User: This site mixes acidic side chains, exposed backbone and a partly aromatic helical face, so a binder has to satisfy polar groups while covering greasy ones. The target is a gamma-butyrobetaine hydroxylase-like N-terminal domain-containing protein, and the binder is a nanobody.

Target: MLSNDLASAGVSAMPSPPKLRQLERRETDMVLRWKDDSEHTLTYVEMRYWCPCANCKPRREVASRAKALRDEIDRLRNEKPKAENVGGYGIRFTFNSGCNSGIWSTDRLHAIATGSPEPDSL

Starting nanobody: DVQLVESGGGLVHPGGSLRLSCAASGRSISRYAVGWFRQAPGKDREFVAAITGLFGSTYYADSVQGRFTISRDNDKNSVYLQMNSLKPEDTAVYYCAARRGSSISIRPEEYDYWGRGTQVTVSS

The predicted pose of the binder on its target:
Amino acid sequence: MLSNDLASAGVSAMPSPPKLRQLERRETDMVLRWKDDSEHTLTYVEMRYWCPCANCKPRREVASRAKALRDEIDRLRNEKPKAENVGGYGIRFTFNSGCNSGIWSTDRLHAIATGSPEPDSL
Amino acid sequence: DVQLVESGGGLVHPGGSLRLSCAASGRSISRYAVGWFRQAPGKDREFVAAITGLFGSTYYADSVQGRFTISRDNDKNSVYLQMNSLKPEDTAVYYCAARRGSSISIRPEEYDYWGRGTQVTVSS
Repeated sequence: MLSNDLASAGVSAMPSPPKLRQLERRETDMVLRWKDDSEHTLTYVEMRYWCPCANCKPRREVASRAKALRDEIDRLRNEKPKAENVGGYGIRFTFNSGCNSGIWSTDRLHAIATGSPEPDSL
Repeated sequence: DVQLVESGGGLVHPGGSLRLSCAASGRSISRYAVGWFRQAPGKDREFVAAITGLFGSTYYADSVQGRFTISRDNDKNSVYLQMNSLKPEDTAVYYCAARRGSSISIRPEEYDYWGRGTQVTVSS
């Protein structure tokens, strides 16, 4: 039995996202470096759009409201958020001129960076 | 899946301009980040420029900043690279690449879809 080939060809459920190795905050974006050596640059405007807070999440669910949210964020383009650790596994990103209550898991950051289908279910 | 086809390469004198096109088919790339990479003979493929999907934020390698402009036209499912003030050092095969997600990367291995490339030669 060639079990190595069969084991390597086996299909598992969605792999767990890699753990975050480094988060480098820059003026308009941040660089996310993961323990699997992948690297993503994510702008603060795209983070602001995907804020998980109770005010922003429903706005993404209806096309006209999502457009209004995008237009609002375009006016805020240069805002660098404050970042605070919450509970050791979450990060609060606070946009003083907009949303100030979003708490992000590193799994959500990875999902947004990589285009997972349903980031709001995280 | 997404197929990418580059066009617009050619031979140009130093100081000249070229406009590269990356036409996508199979699927809309409006939500994809799109990058341009280039590879000169004997060198590794290197990042040139990228544009995000939702807000169209642009990124450039230091070597091309101020000379190259990336843009997108979602109605034509296309991304462009306007290359001005071309130098012999810009001679390379230029590749268009796309990735899903709200981020870009300077690393070629982070891109899922690639075109076959278009040659740009800057020479007297």

How do they meet?

Expert: All structures and outcomes here are computed predictions, with nothing measured in an assay. Numbering runs sequentially along each chain, not by an antibody scheme. The binder's CDR2 rests Leu54 and Phe55 against the helical face around target Glu46 and Tyr49. CDR3 follows the target strand from Asp37 to Leu42 and reaches the helix end at Ile112 and Ala113.

User: What does Gly101Trp do in CDR3?

Expert: It ranks far worse, and the starting design remains the incumbent. Gly101 only grazes target Ile112 through Gly115, and the mutant cannot be placed reliably. Perhaps the indole has no room, or the loop needs glycine's flexibility.

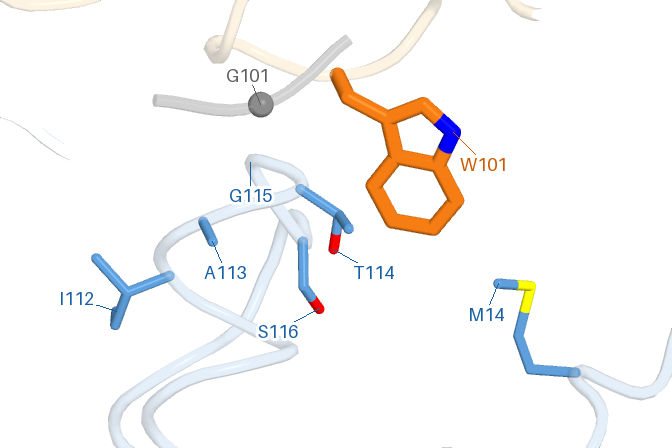
Gly101Trp near target Ile112 to Ser116, with the old side chain gray, the new one orange and target residues blue. Here and below, any dashes link polar atoms that lie close in one sampled model; the text counts only contacts that most of the models share.

User: And Arg107Gln, further along that loop?

Expert: The modelled interaction gets stronger, making this the incumbent. Arg107 forms a salt bridge with target Glu39 and hydrogen-bonds to the Asp37 backbone. Glutamine gives up the salt bridge but bonds to the backbone of both residues and lies against Ser38 and Glu39. A neutral amide seems to suit this exposed backbone better than a long cation.

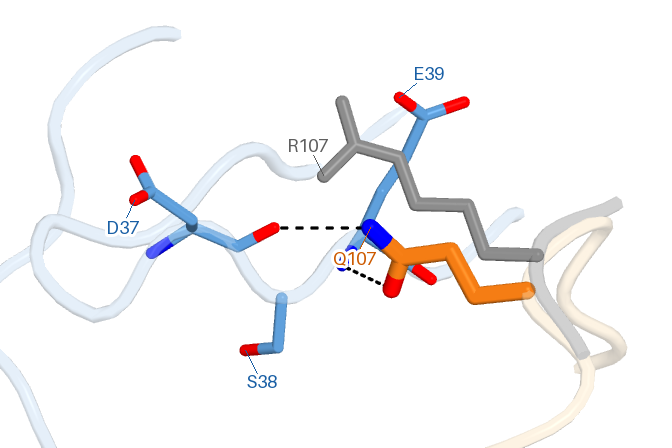
Arg107Gln with target Asp37, Ser38 and Glu39.

User: What about Glu110Asp, also in CDR3?

Expert: This mutant ranks far worse and is dropped. Glu110 touches target His40 and hydrogen-bonds to it, whereas aspartate, one methylene shorter, makes no lasting contact. Binder Ser105 and Gln107 also lose backbone bonds to target Glu39 and Asp37, suggesting that the neighboring stretch loosens.

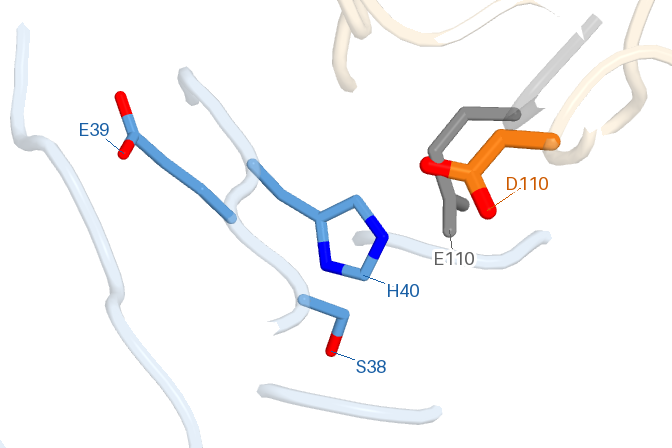
Glu110Asp with target Ser38, Glu39 and His40.

User: How does Ser102Asn+Ile104Trp fare?

Expert: The modelled interaction gets much weaker, so the incumbent stays. Ser102 sits against target Glu46 and Ile112, hydrogen-bonding to Trp50 and, backbone to backbone, to Ile112. Asparagine still bonds to both partners, and Trp104 keeps isoleucine's backbone pairing with target Thr41. However, binder Tyr59 loses its bond to target Asp29 and its contact with Thr41. Added bulk may displace it, though neither mutation can be blamed alone.

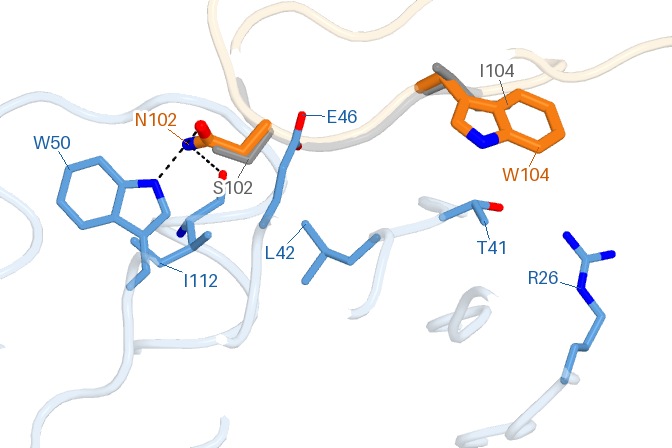
Ser102Asn+Ile104Trp with target Arg26, Thr41, Leu42, Glu46, Trp50 and Ile112.

User: What happens with Gly56Ser+Ser103Gly?

Expert: It ranks better, and both mutations enter the incumbent. Position 56, in CDR2, has no persistent target contact before or after. Ser103 touches target Leu42 and bonds to the Ala113 backbone, while glycine only brushes that area. Removing the side chain might let CDR3 settle more comfortably, but the contacts show no obvious gain, and the credit belongs to the pair.

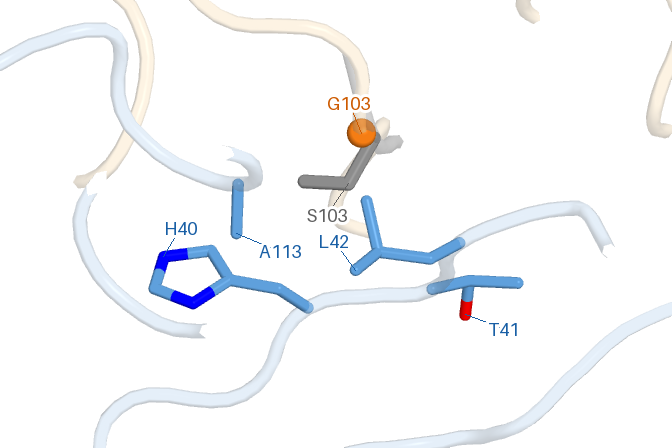
Ser103Gly with target His40, Thr41, Leu42 and Ala113.

User: And Gly53Lys in CDR2?

Expert: The modelled interaction strengthens, and Lys53 is carried forward. Glycine and lysine alike only skim target Glu46, so the contacts do not explain it. A positive charge near an acidic surface, or a less flexible loop, could help, but no salt bridge appears.

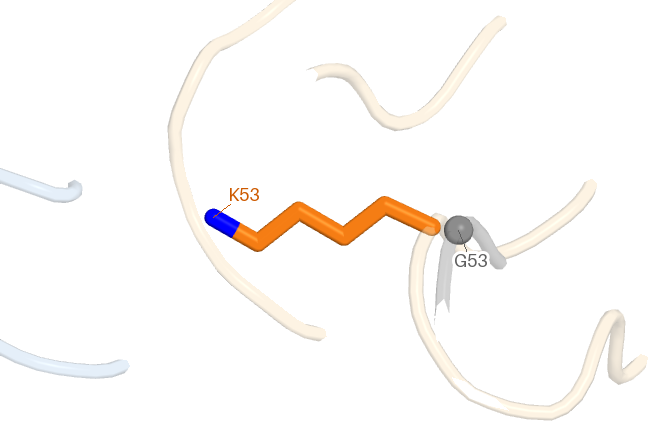
Gly53Lys, with no target residue close enough to be drawn.

User: What comes of Arg99Leu+Glu110Asp in CDR3?

Expert: The ranking is about level, and the incumbent stands. Leucine loses arginine's bond to the target Ala113 backbone, while binder Ser102 and Gly103 gain backbone bonds there. Asp110 leaves target His40 for Ser38 and the Glu39 backbone, where binder Gln107 loses contacts. Aspartate's earlier penalty therefore seems to depend on the surrounding sequence, which now differs at several positions.

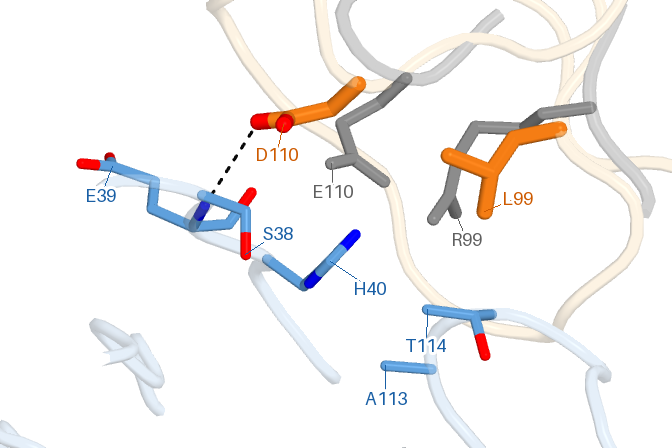
Arg99Leu+Glu110Asp with target Ser38, Glu39, His40, Ala113 and Thr114.

User: And Arg99Leu+Arg100Tyr?

Expert: The modelled interaction hardly changes, and neither mutation is kept. Again the bond from position 99 to target Ala113 goes, and the backbone of binder Ser102 and Gly103 steps in. Tyr100 rests on target Gly115, which arginine only grazes, while Ser102 loses contact with target Glu46. The gains and losses may cancel.

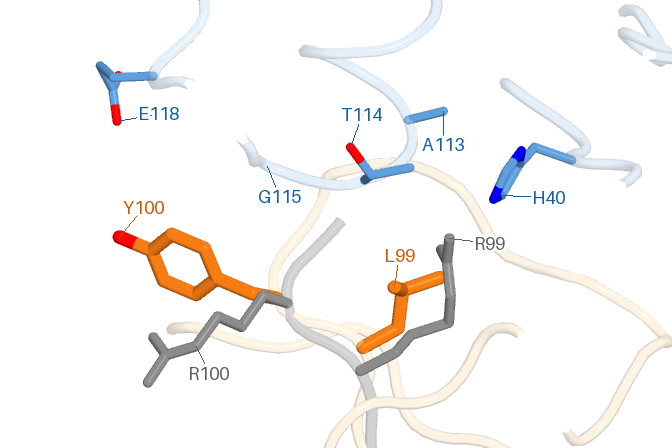
Arg99Leu+Arg100Tyr with target His40, Ala113, Thr114, Gly115 and Glu118.

User: How about Gly101Thr+Ser102Leu?

Expert: That pair ranks far worse and is set aside. Threonine makes closer contact than glycine with target Ala113 through Gly115, including a bond to the Ala113 backbone. Leucine touches target Glu46, Trp50 and Ile112 but loses serine's hydrogen bonds to the latter two. Larger residues may push the loop out of its backbone pairing, though their separate effects are unknown.

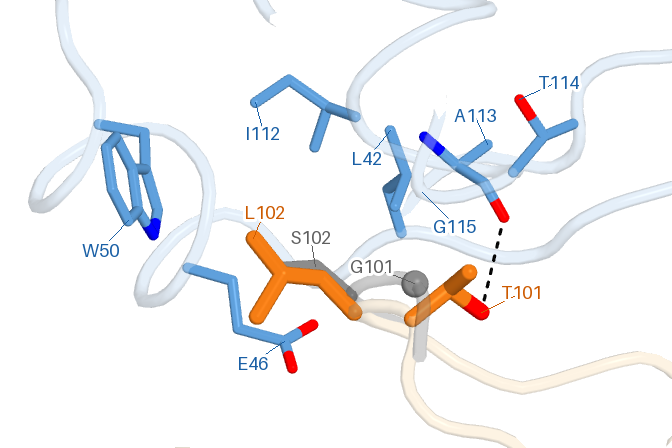
Gly101Thr+Ser102Leu with target Leu42, Glu46, Trp50 and Ile112 to Gly115.

User: What does Lys53His+Glu110Leu give?

Expert: It ranks about the same, leaving the incumbent in place. Histidine, like lysine, scarcely reaches target Glu46. Leu110 loses glutamate's hydrogen bond to target His40 but lies against that ring and Ser38. Nonpolar contact may substitute for the bond, at least in this combination.

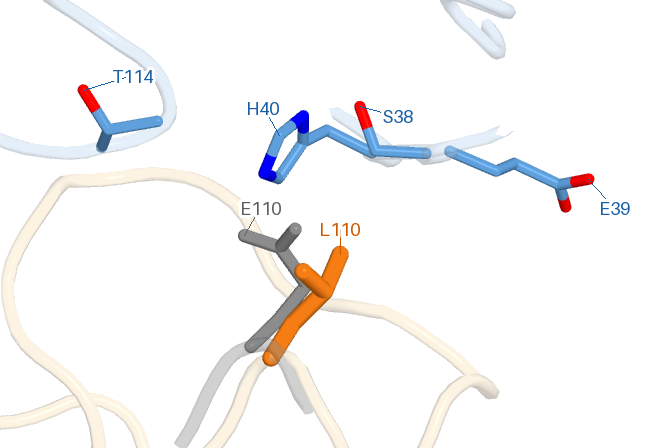
Glu110Leu with target Ser38, Glu39, His40 and Thr114.

User: And Ser102Ala on its own?

Expert: The modelled interaction is essentially unchanged, so serine stays. Alanine cannot hydrogen-bond to target Trp50, but it keeps the Glu46 contact and the backbone pairing with Ile112. The hydroxyl appears dispensable. Given the asparagine and leucine mutants, small size may matter more, although each carries a second mutation.

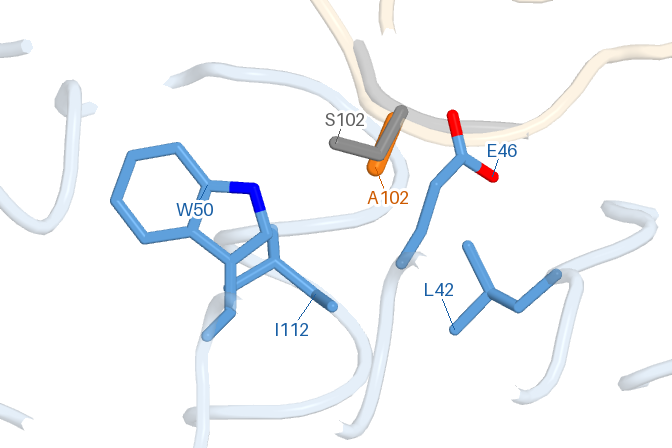
Ser102Ala with target Leu42, Glu46, Trp50 and Ile112.

User: What is the effect of Arg99Thr?

Expert: It ranks level with the incumbent and is not adopted. Threonine only brushes target Thr114 and loses arginine's bond to the Ala113 backbone. Binder Gly103 gains a backbone bond to Ala113, which may be why arginine is replaceable.

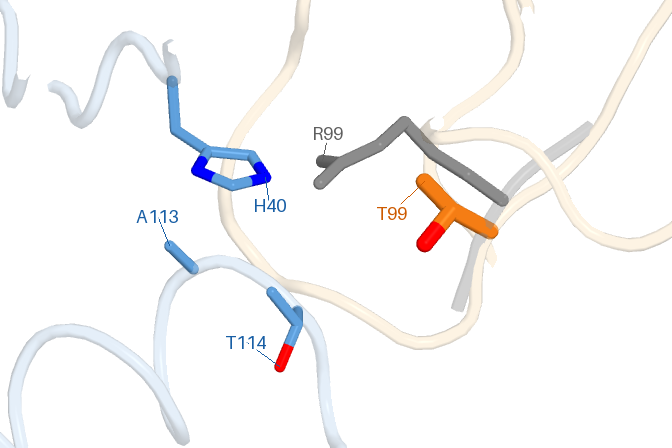
Arg99Thr with target His40, Ala113 and Thr114.

User: And Arg99Leu+Gly103Phe?

Expert: This ranks far worse, and the incumbent holds. In the incumbent, Arg99 bonds to the target Ala113 backbone and the Gly103 backbone bonds to target Glu46. The mutant has no dependable predicted placement. Since Leu99 is tolerated in other pairs, phenylalanine is the likelier cause, plausibly too bulky where the loop runs close to the target.

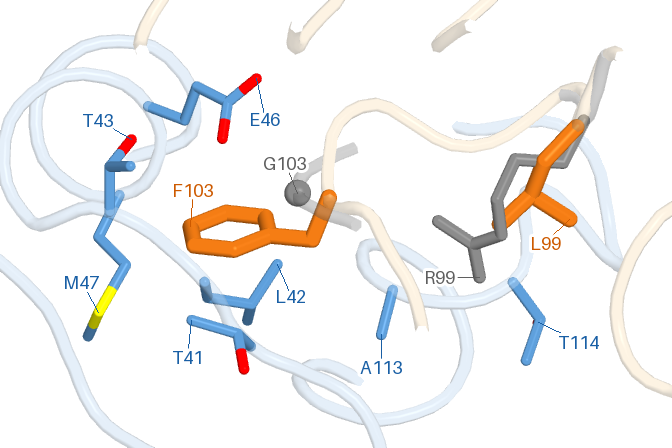
Arg99Leu+Gly103Phe laid onto the earlier design's pose, with target Thr41, Leu42, Thr43, Glu46, Met47, Ala113 and Thr114.

User: What about Leu54Ala in CDR2?

Expert: The modelled interaction stays much as it is, and leucine is retained. Leu54 covers parts of target Glu46, Tyr49 and Trp50, while alanine only skims Glu46. The contacts do not explain why that loss costs so little, though binder Phe55 may cover enough of this face.

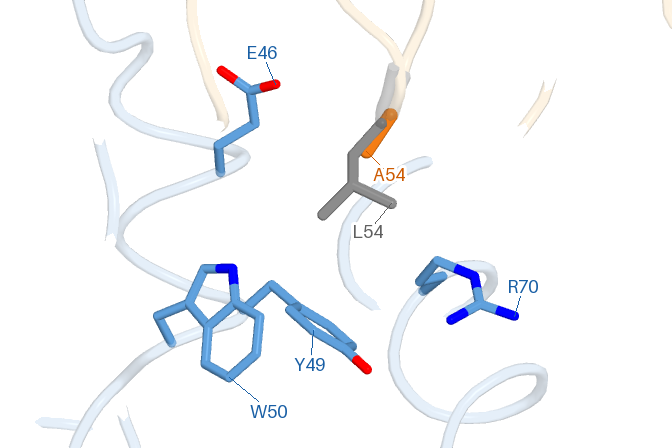
Leu54Ala with target Glu46, Tyr49, Trp50 and Arg70.

User: And Arg100Ile in CDR3?

Expert: The ranking barely moves, so Arg100 stays. Isoleucine settles against target Gly115, which arginine only grazes, and binder Ile106 gains contact with target Glu39. Meanwhile binder Ser102 loses its Glu46 contact and Trp50 bond. As with tyrosine, touching Gly115 brings no net predicted benefit.

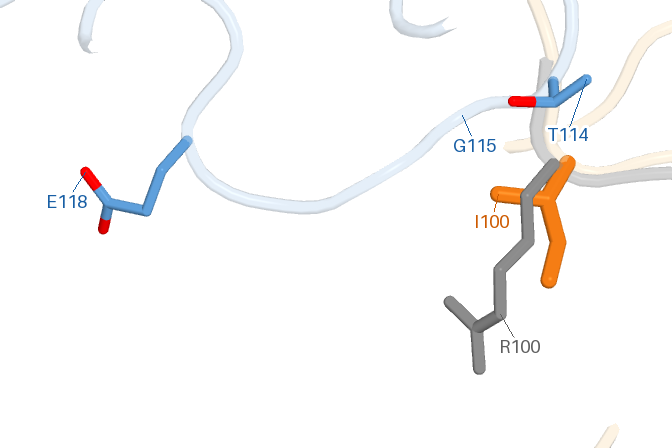
Arg100Ile with target Thr114, Gly115 and Glu118.

User: Which design comes out best overall?

Expert: The one carrying Gly53Lys+Gly56Ser+Ser103Gly+Arg107Gln, which ranks far better than the start and has a confidently predicted interface.

Final nanobody: DVQLVESGGGLVHPGGSLRLSCAASGRSISRYAVGWFRQAPGKDREFVAAITKLFSSTYYADSVQGRFTISRDNDKNSVYLQMNSLKPEDTAVYYCAARRGSGISIQPEEYDYWGRGTQVTVSS

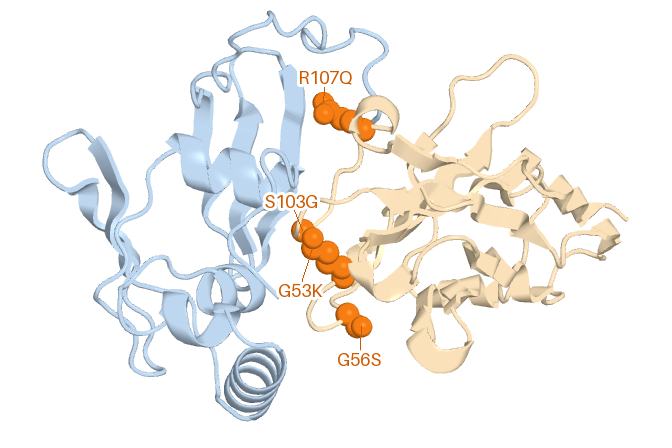
The whole final complex, with the target pale blue, the binder pale orange and side chains that differ from the start as orange spheres.

User: So what does this target want from a binder?

Expert: The predictions favor a compact CDR3 that bonds along exposed target backbone. That means glycine at binder positions 101 and 103, serine or alanine at 102 pairing with target Ile112, Ile104 pairing with Thr41, and Ser105 and a neutral Gln107 meeting the backbone around Asp37 to Glu39. Glutamate at 110 reaches target His40. Leucine is tolerated there in one pair, while aspartate is risky.

In CDR2, Phe55 spreads over target Val45, Glu46, Tyr49, Arg70, Ile73 and Asp74, and Tyr59 bonds to Asp29. Neither aromatic is mutated, so their importance is inferred from contacts alone. Lysine is favored over glycine at binder position 53, and positions 54, 99 and 100 accept the substitutions tried. The main thing to avoid is bulk at binder positions 101 to 104, since every mutant that enlarges a residue there ranks far worse, even when it adds contacts.